# Reshaping a minibinder against ribosomal protein uS5c

The target was uS5c, a protein of the small subunit of the chloroplast ribosome. Its site comprised a stretch of β-sheet with an adjoining loop and helix, where exposed hydrophobic side chains lay among polar and charged ones.

Target sequence: MVNNLKNLNKKNNTTRNRKNKKVQEKTIRWEQRVVQISRVVKVVKGGKKLSFRATVIIGNKNSHVGVGVGKADEVSTAIQKAVNHARKNLIQIPLTKTKTIPHNIIGIDGASKVLIRTAGPGTGVIAGSSIRIVLELVGVQNILAKQLGGNNLLNNARATIAALKGLKTIHQVAQEREISLEKLFNSKK

The starting binder, a helical protein of 63 residues: DEESQEDLVIIIKAYIKGDKEGAREKIKQIKKSPNYKKFLKQLKKVFKDMGGDEELEKLLKSQ

The binder's first helix lay across target Val34, Ile37, Arg39, Leu50, Phe52 and Val75, while its third helix met target Gln32, Val34, Ser76 and Ile79. All structures and binding effects described here were computed, with none measured. Every replacement was made in the binder, and each mutant was built from and compared with the current lead, initially the starting design.

## Gln5Leu, Glu6Met, Ile16Leu and Lys45Ile

The mutant carrying Gln5Leu, Glu6Met, Ile16Leu and Lys45Ile was expected to be a much weaker binder, and it was dropped. It could not be placed reliably on the target, so only the old contacts offered clues. Binder Gln5 had hydrogen-bonded to the backbone of target Val75, and binder Glu6 had formed a salt bridge with target Arg39. Hydrocarbon and thioether side chains could reproduce neither interaction.

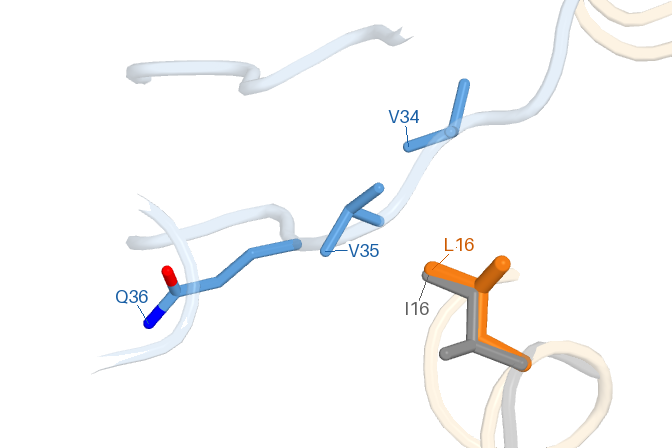
Ile16Leu overlaid on the earlier pose near target Val34, Val35 and Gln36, with the old side chain gray, the new one orange and target residues blue. In every panel, a dashed line is a polar contact in that particular model; the text follows the consensus of the predictions, so the two can differ.

## Ile12Ala, Val46Ala, Lys48Arg and Met50Pro

Together, Ile12Ala, Val46Ala, Lys48Arg and Met50Pro were predicted to impair binding severely, and gave no trustworthy complex. The alanines shortened side chains that had rested on target Ile37 and Ser76. Proline removed the methionine that had spanned target Val34 and Ile79, and may also have distorted the third helix.

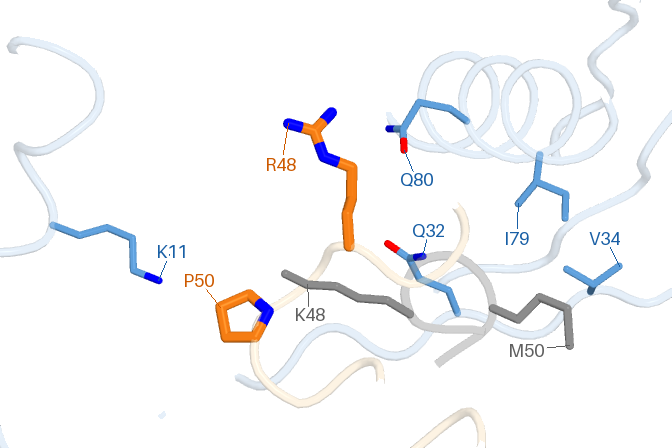
Met50Pro and Lys48Arg overlaid on the earlier pose, with target Gln32, Val34 and Ile79.

## Glu6Tyr, Ile12Lys, Lys45Arg and Gly51Asn

A far weaker binder was expected from Glu6Tyr, Ile12Lys, Lys45Arg and Gly51Asn. Its position on the target was uncertain, but plausible costs were the loss of the salt bridge to target Arg39 and the arrival of a charge opposite hydrophobic target Ile37.

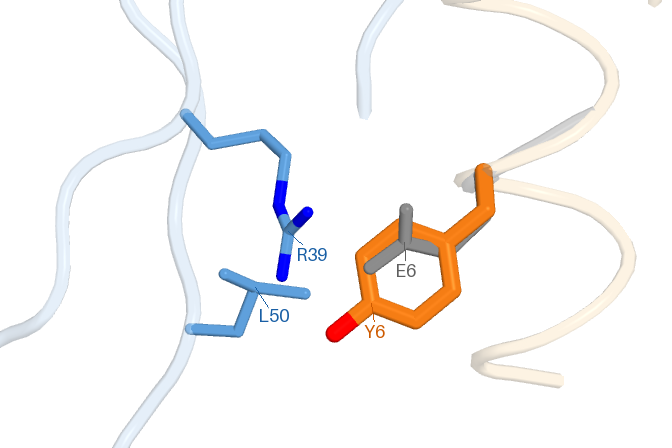
Glu6Tyr overlaid on the earlier pose, with target Arg39 and Leu50.

## Gln5Phe, Ile12Thr and Val46Leu

Combining Gln5Phe, Ile12Thr and Val46Leu was predicted to impair binding greatly, again without a dependable arrangement. Phenylalanine had no side-chain group to hydrogen-bond with the backbone of target Val75, and threonine offered target Ile37 a smaller, more polar partner. Either could have contributed.

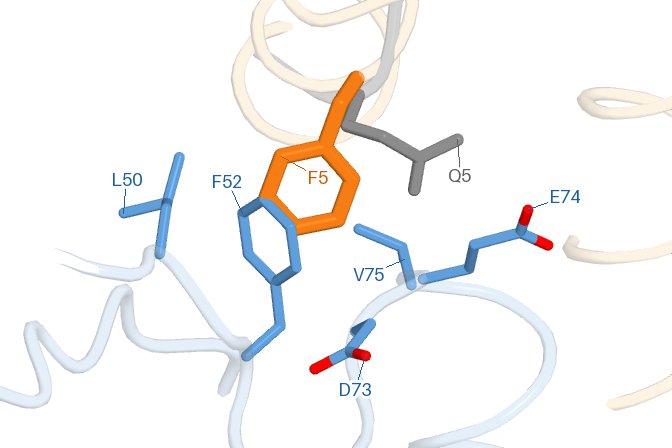
Gln5Phe overlaid on the earlier pose, with target Phe52, Glu74 and Val75.

## Glu6Arg, Leu8Gly, Ile12Leu and Lys48Arg

With Glu6Arg, Leu8Gly, Ile12Leu and Lys48Arg, the mutant was expected to bind much more weakly, and its placement was unresolved. The new arginine at position 6 may have repelled target Arg39. Glycine removed the side chain that had covered target Val75 and probably loosened the first helix.

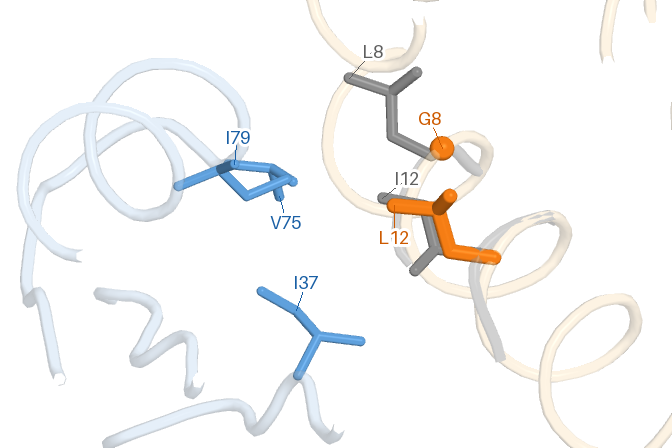
Ile12Leu and Leu8Gly overlaid on the earlier pose, with target Ile37, Val75 and Ile79.

## Gln5Asn

Gln5Asn alone was predicted to impair binding severely, leaving no reliable model of the complex. Binder Gln5 had lain against target Phe52 and Glu74 while bonding to the backbone of target Val75. Asparagine kept the amide but was one methylene shorter, which suggested that reach mattered here as well as polarity.

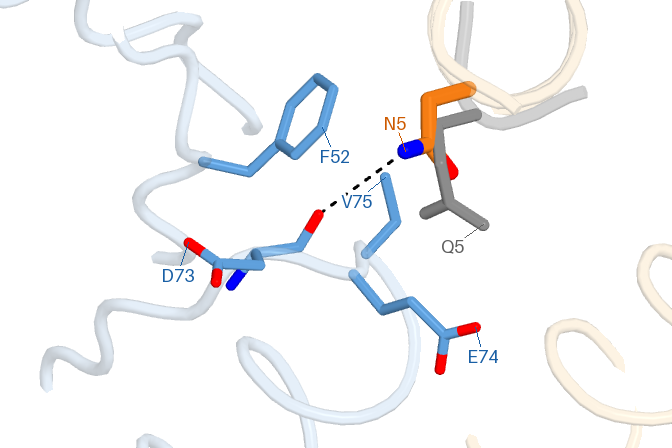
Gln5Asn beside target Phe52, Glu74 and Val75.

## Gln5Gly, Glu6Lys and Lys13Glu

Gln5Gly, Glu6Lys and Lys13Glu were expected to make a much weaker binder, so the starting design remained the current lead. The new contacts could not be read with confidence. The replacements deleted the glutamine side chain, reversed the charge facing target Arg39 and put an acid where binder Lys13 had leaned on target Ile37.

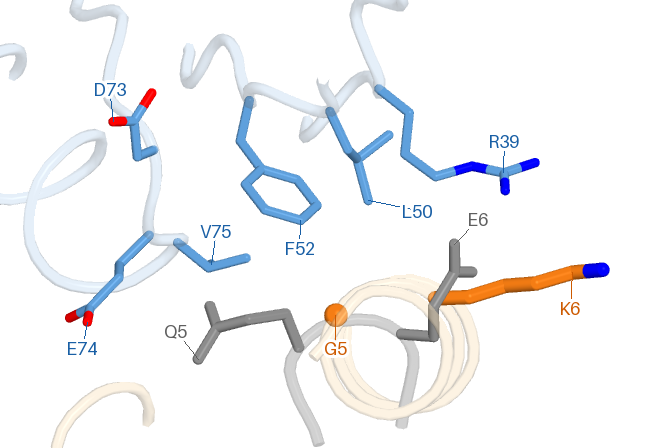
Gln5Gly and Glu6Lys with target Arg39, Phe52, Glu74 and Val75.

## Val9Met

Val9Met was predicted to leave binding essentially unchanged and was not kept. In the first helix, valine had contacted target Ile37 and Phe52. Methionine retained both and extended to target Ser38 and Arg39, but the wider footprint brought no evident benefit, perhaps because ordering a flexible side chain has its own cost.

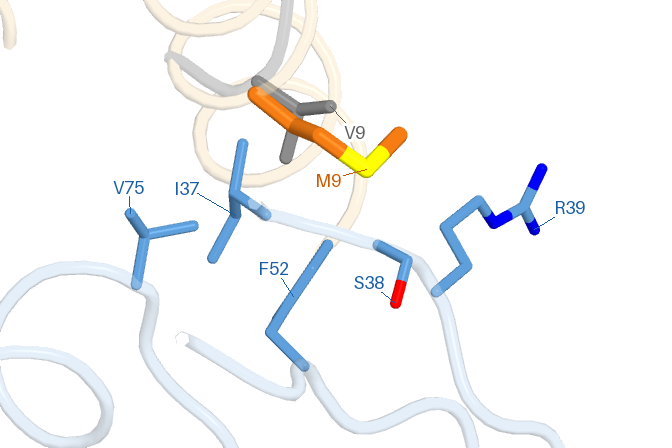
Val9Met among target Ile37, Ser38, Arg39 and Phe52.

## Asp49Val

Asp49Val was predicted to improve binding greatly, and this mutant became the current lead. The aspartate, in the third helix, had engaged target Gln32 through a backbone hydrogen bond. Valine settled against target Ile79 and Gln80, while binder Ile16 lost its contact with target Val35. The gain probably came from exchanging a carboxylate, which is costly to strip of water, for a compact hydrophobic group against the target helix.

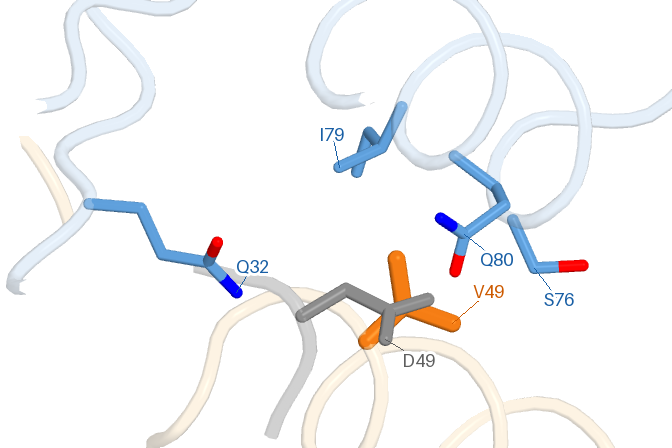
Asp49Val with target Gln32, Ile79 and Gln80.

## Glu6Met, Leu8Val and Val9Met

Adding Glu6Met, Leu8Val and Val9Met was expected to give a stronger binder, and all three entered the current lead. Binder Met6 kept the glutamate's contacts with target Arg39 and Leu50 and added target Phe52. Binder Val8 sat against target Val75, which leucine had only grazed in the preceding lead, and binder Met9 again spread to target Ser38 and Arg39. Binder Lys45 lost touch with target Ser76. Better nonpolar coverage of the sheet was a plausible explanation, though no single replacement could be credited.

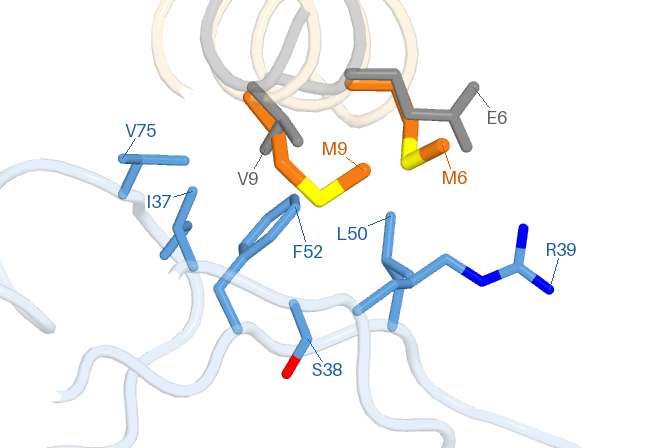
Val9Met and Glu6Met with target Ile37, Arg39, Leu50 and Phe52.

## Glu2His, Ile12Val and Lys28Arg

Predicted binding stayed about level with Glu2His, Ile12Val and Lys28Arg, and the current lead stood. Histidine met target Leu50 as glutamate had, and valine preserved the contact with target Ile37. Binder position 28, in the second helix, had no consistent partner on the target before or after.

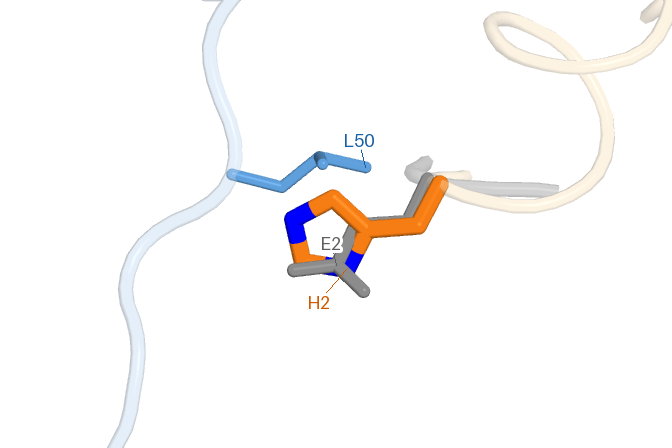
Glu2His beside target Leu50.

## Gln5Phe, Met6Tyr, Val46Ala and Met50Leu

The set Gln5Phe, Met6Tyr, Val46Ala and Met50Leu was predicted to impair binding sharply and was discarded. Phenylalanine still touched target Phe52 and Glu74, but the hydrogen bond to target Val75 was gone. Tyrosine retained target Arg39 while losing Leu50 and Phe52, and alanine kept target Ser76 but no longer reached Val75. Leucine maintained the contact with target Val34. The lost hydrogen bond and thinner packing may both have mattered.

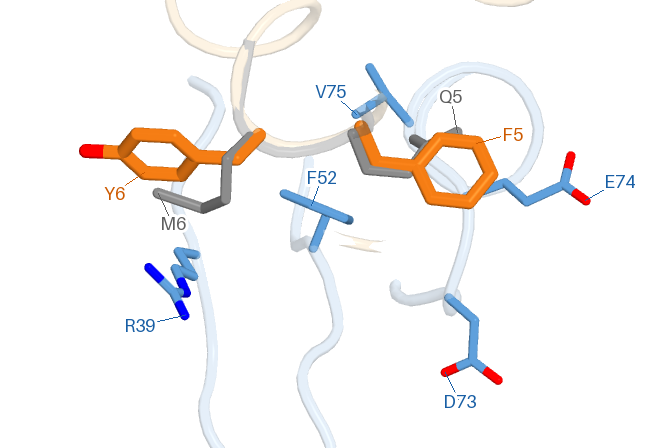
Gln5Phe and Met6Tyr near target Arg39, Phe52 and Val75, with the old binder overlaid on the new pose.

## Met6Glu, Val49Pro and Met50Leu

The Met6Glu, Val49Pro and Met50Leu mutant was expected to be a far weaker binder and was not retained. Glutamate restored the salt bridge to target Arg39 but gave up target Phe52. Proline only brushed target Gln32 and Ile79, losing valine's packing and the backbone hydrogen bond to Gln32 seen in the current lead. It may also have strained the third helix. New contacts from binder Leu50 to target Gln32 and from binder Val46 to target Ile79 evidently did not compensate.

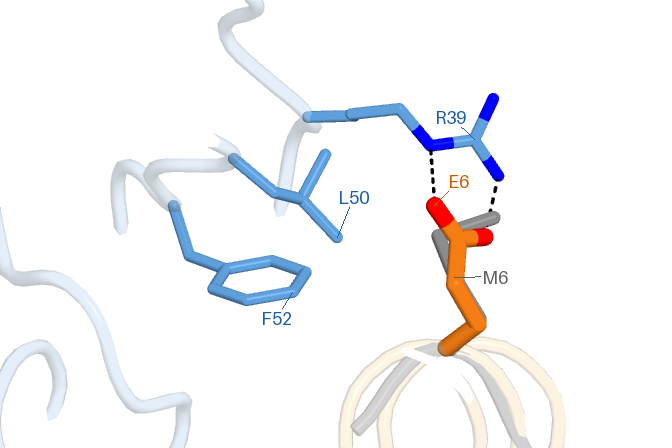
Met6Glu with target Arg39, Leu50 and Phe52.

## Glu2His, Val46Thr, Gly51Leu and Gly52Arg

Glu2His, Val46Thr, Gly51Leu and Gly52Arg were predicted to improve binding, and all passed into the current lead. Neither glycine had made lasting contact with the target. Now binder Leu51, in a loop, rested on target Gln32, and binder Arg52, in the fourth helix, hydrogen-bonded to that residue's backbone despite the nearby positive charge of target Arg33.

Histidine stayed on target Leu50, threonine kept target Ser76 but lost Val75, and binder Lys45 regained target Ser76. The added contacts around target Gln32 were a likely source of the gain, although they were never tested separately.

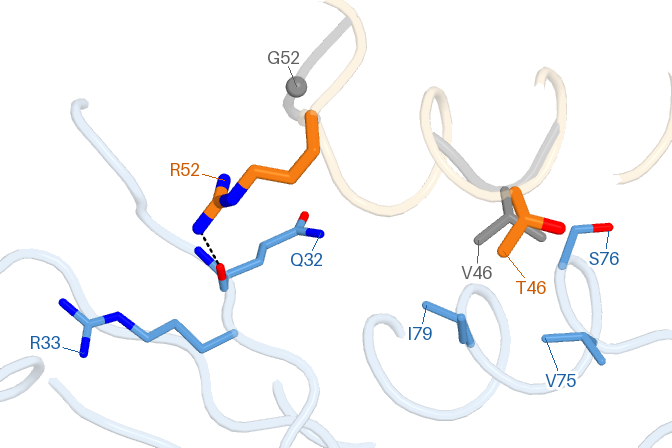
Val46Thr and Gly52Arg with target Gln32, Arg33, Val75 and Ser76.

## His2Leu, Met9Trp and Val49Tyr

A weaker binder was expected from His2Leu, Met9Trp and Val49Tyr, so the current lead was unchanged. Leucine kept the contact with target Leu50. Tryptophan gained a hydrogen bond to the backbone of target Ile37 but lost Ser38, tyrosine traded target Ile79 for Ser76, and binder Ile16 picked up target Ile37. These exchanges did not clearly explain the decline, though the bulky rings may have fitted less well.

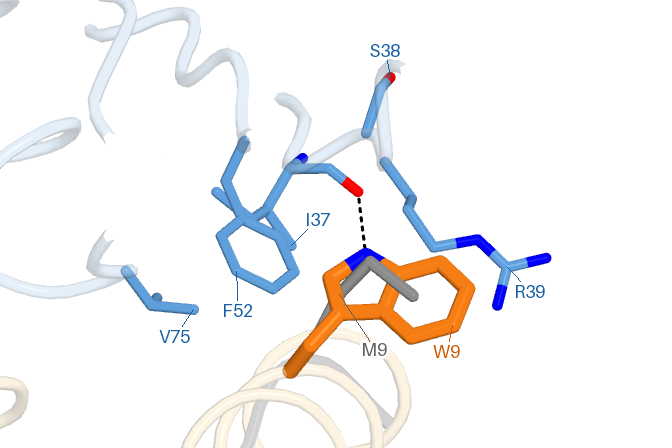
Met9Trp among target Ile37, Ser38, Arg39 and Phe52.

## What the predictions favored

The best design overall carried Glu2His, Glu6Met, Leu8Val, Val9Met, Val46Thr, Asp49Val, Gly51Leu and Gly52Arg. It was expected to be a much stronger binder than the starting design, and its interface was modelled with confidence.

Final sequence: DHESQMDVMIIIKAYIKGDKEGAREKIKQIKKSPNYKKFLKQLKKTFKVMLRDEELEKLLKSQ

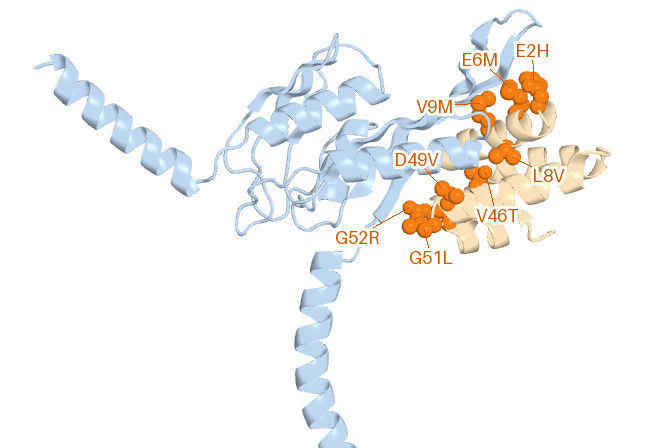
The whole final complex, with the target pale blue, the binder pale orange and side chains that differ from the start as orange spheres.

On the binder's first helix, the predictions favored glutamine at position 5, long enough to hydrogen-bond to the backbone of target Val75. Around it they favored nonpolar side chains: methionines at 6 and 9 over target Arg39 and Phe52, valine at 8 on target Val75, and a branched aliphatic residue at 12 on target Ile37.

Further along the binder, the clearest preference was for a compact hydrophobe, valine, at position 49 against target Ile79 and Gln80. Binder Met50 covered target Val34 and Ile79, Thr46 met target Ser76, and Lys45 formed a salt bridge with target Glu74. Leucine and arginine at binder positions 51 and 52, favored as part of a group, extended the interface around target Gln32.

The predictions argued most directly against shortening binder Gln5, and every mutant that replaced it fared badly. With less certainty, because these changes came in combinations, they also disfavored proline at binder position 49 or 50, large aromatics at 6, 9 or 49, a positive charge at 6, polar residues at 12, and trimming interface side chains to alanine or glycine.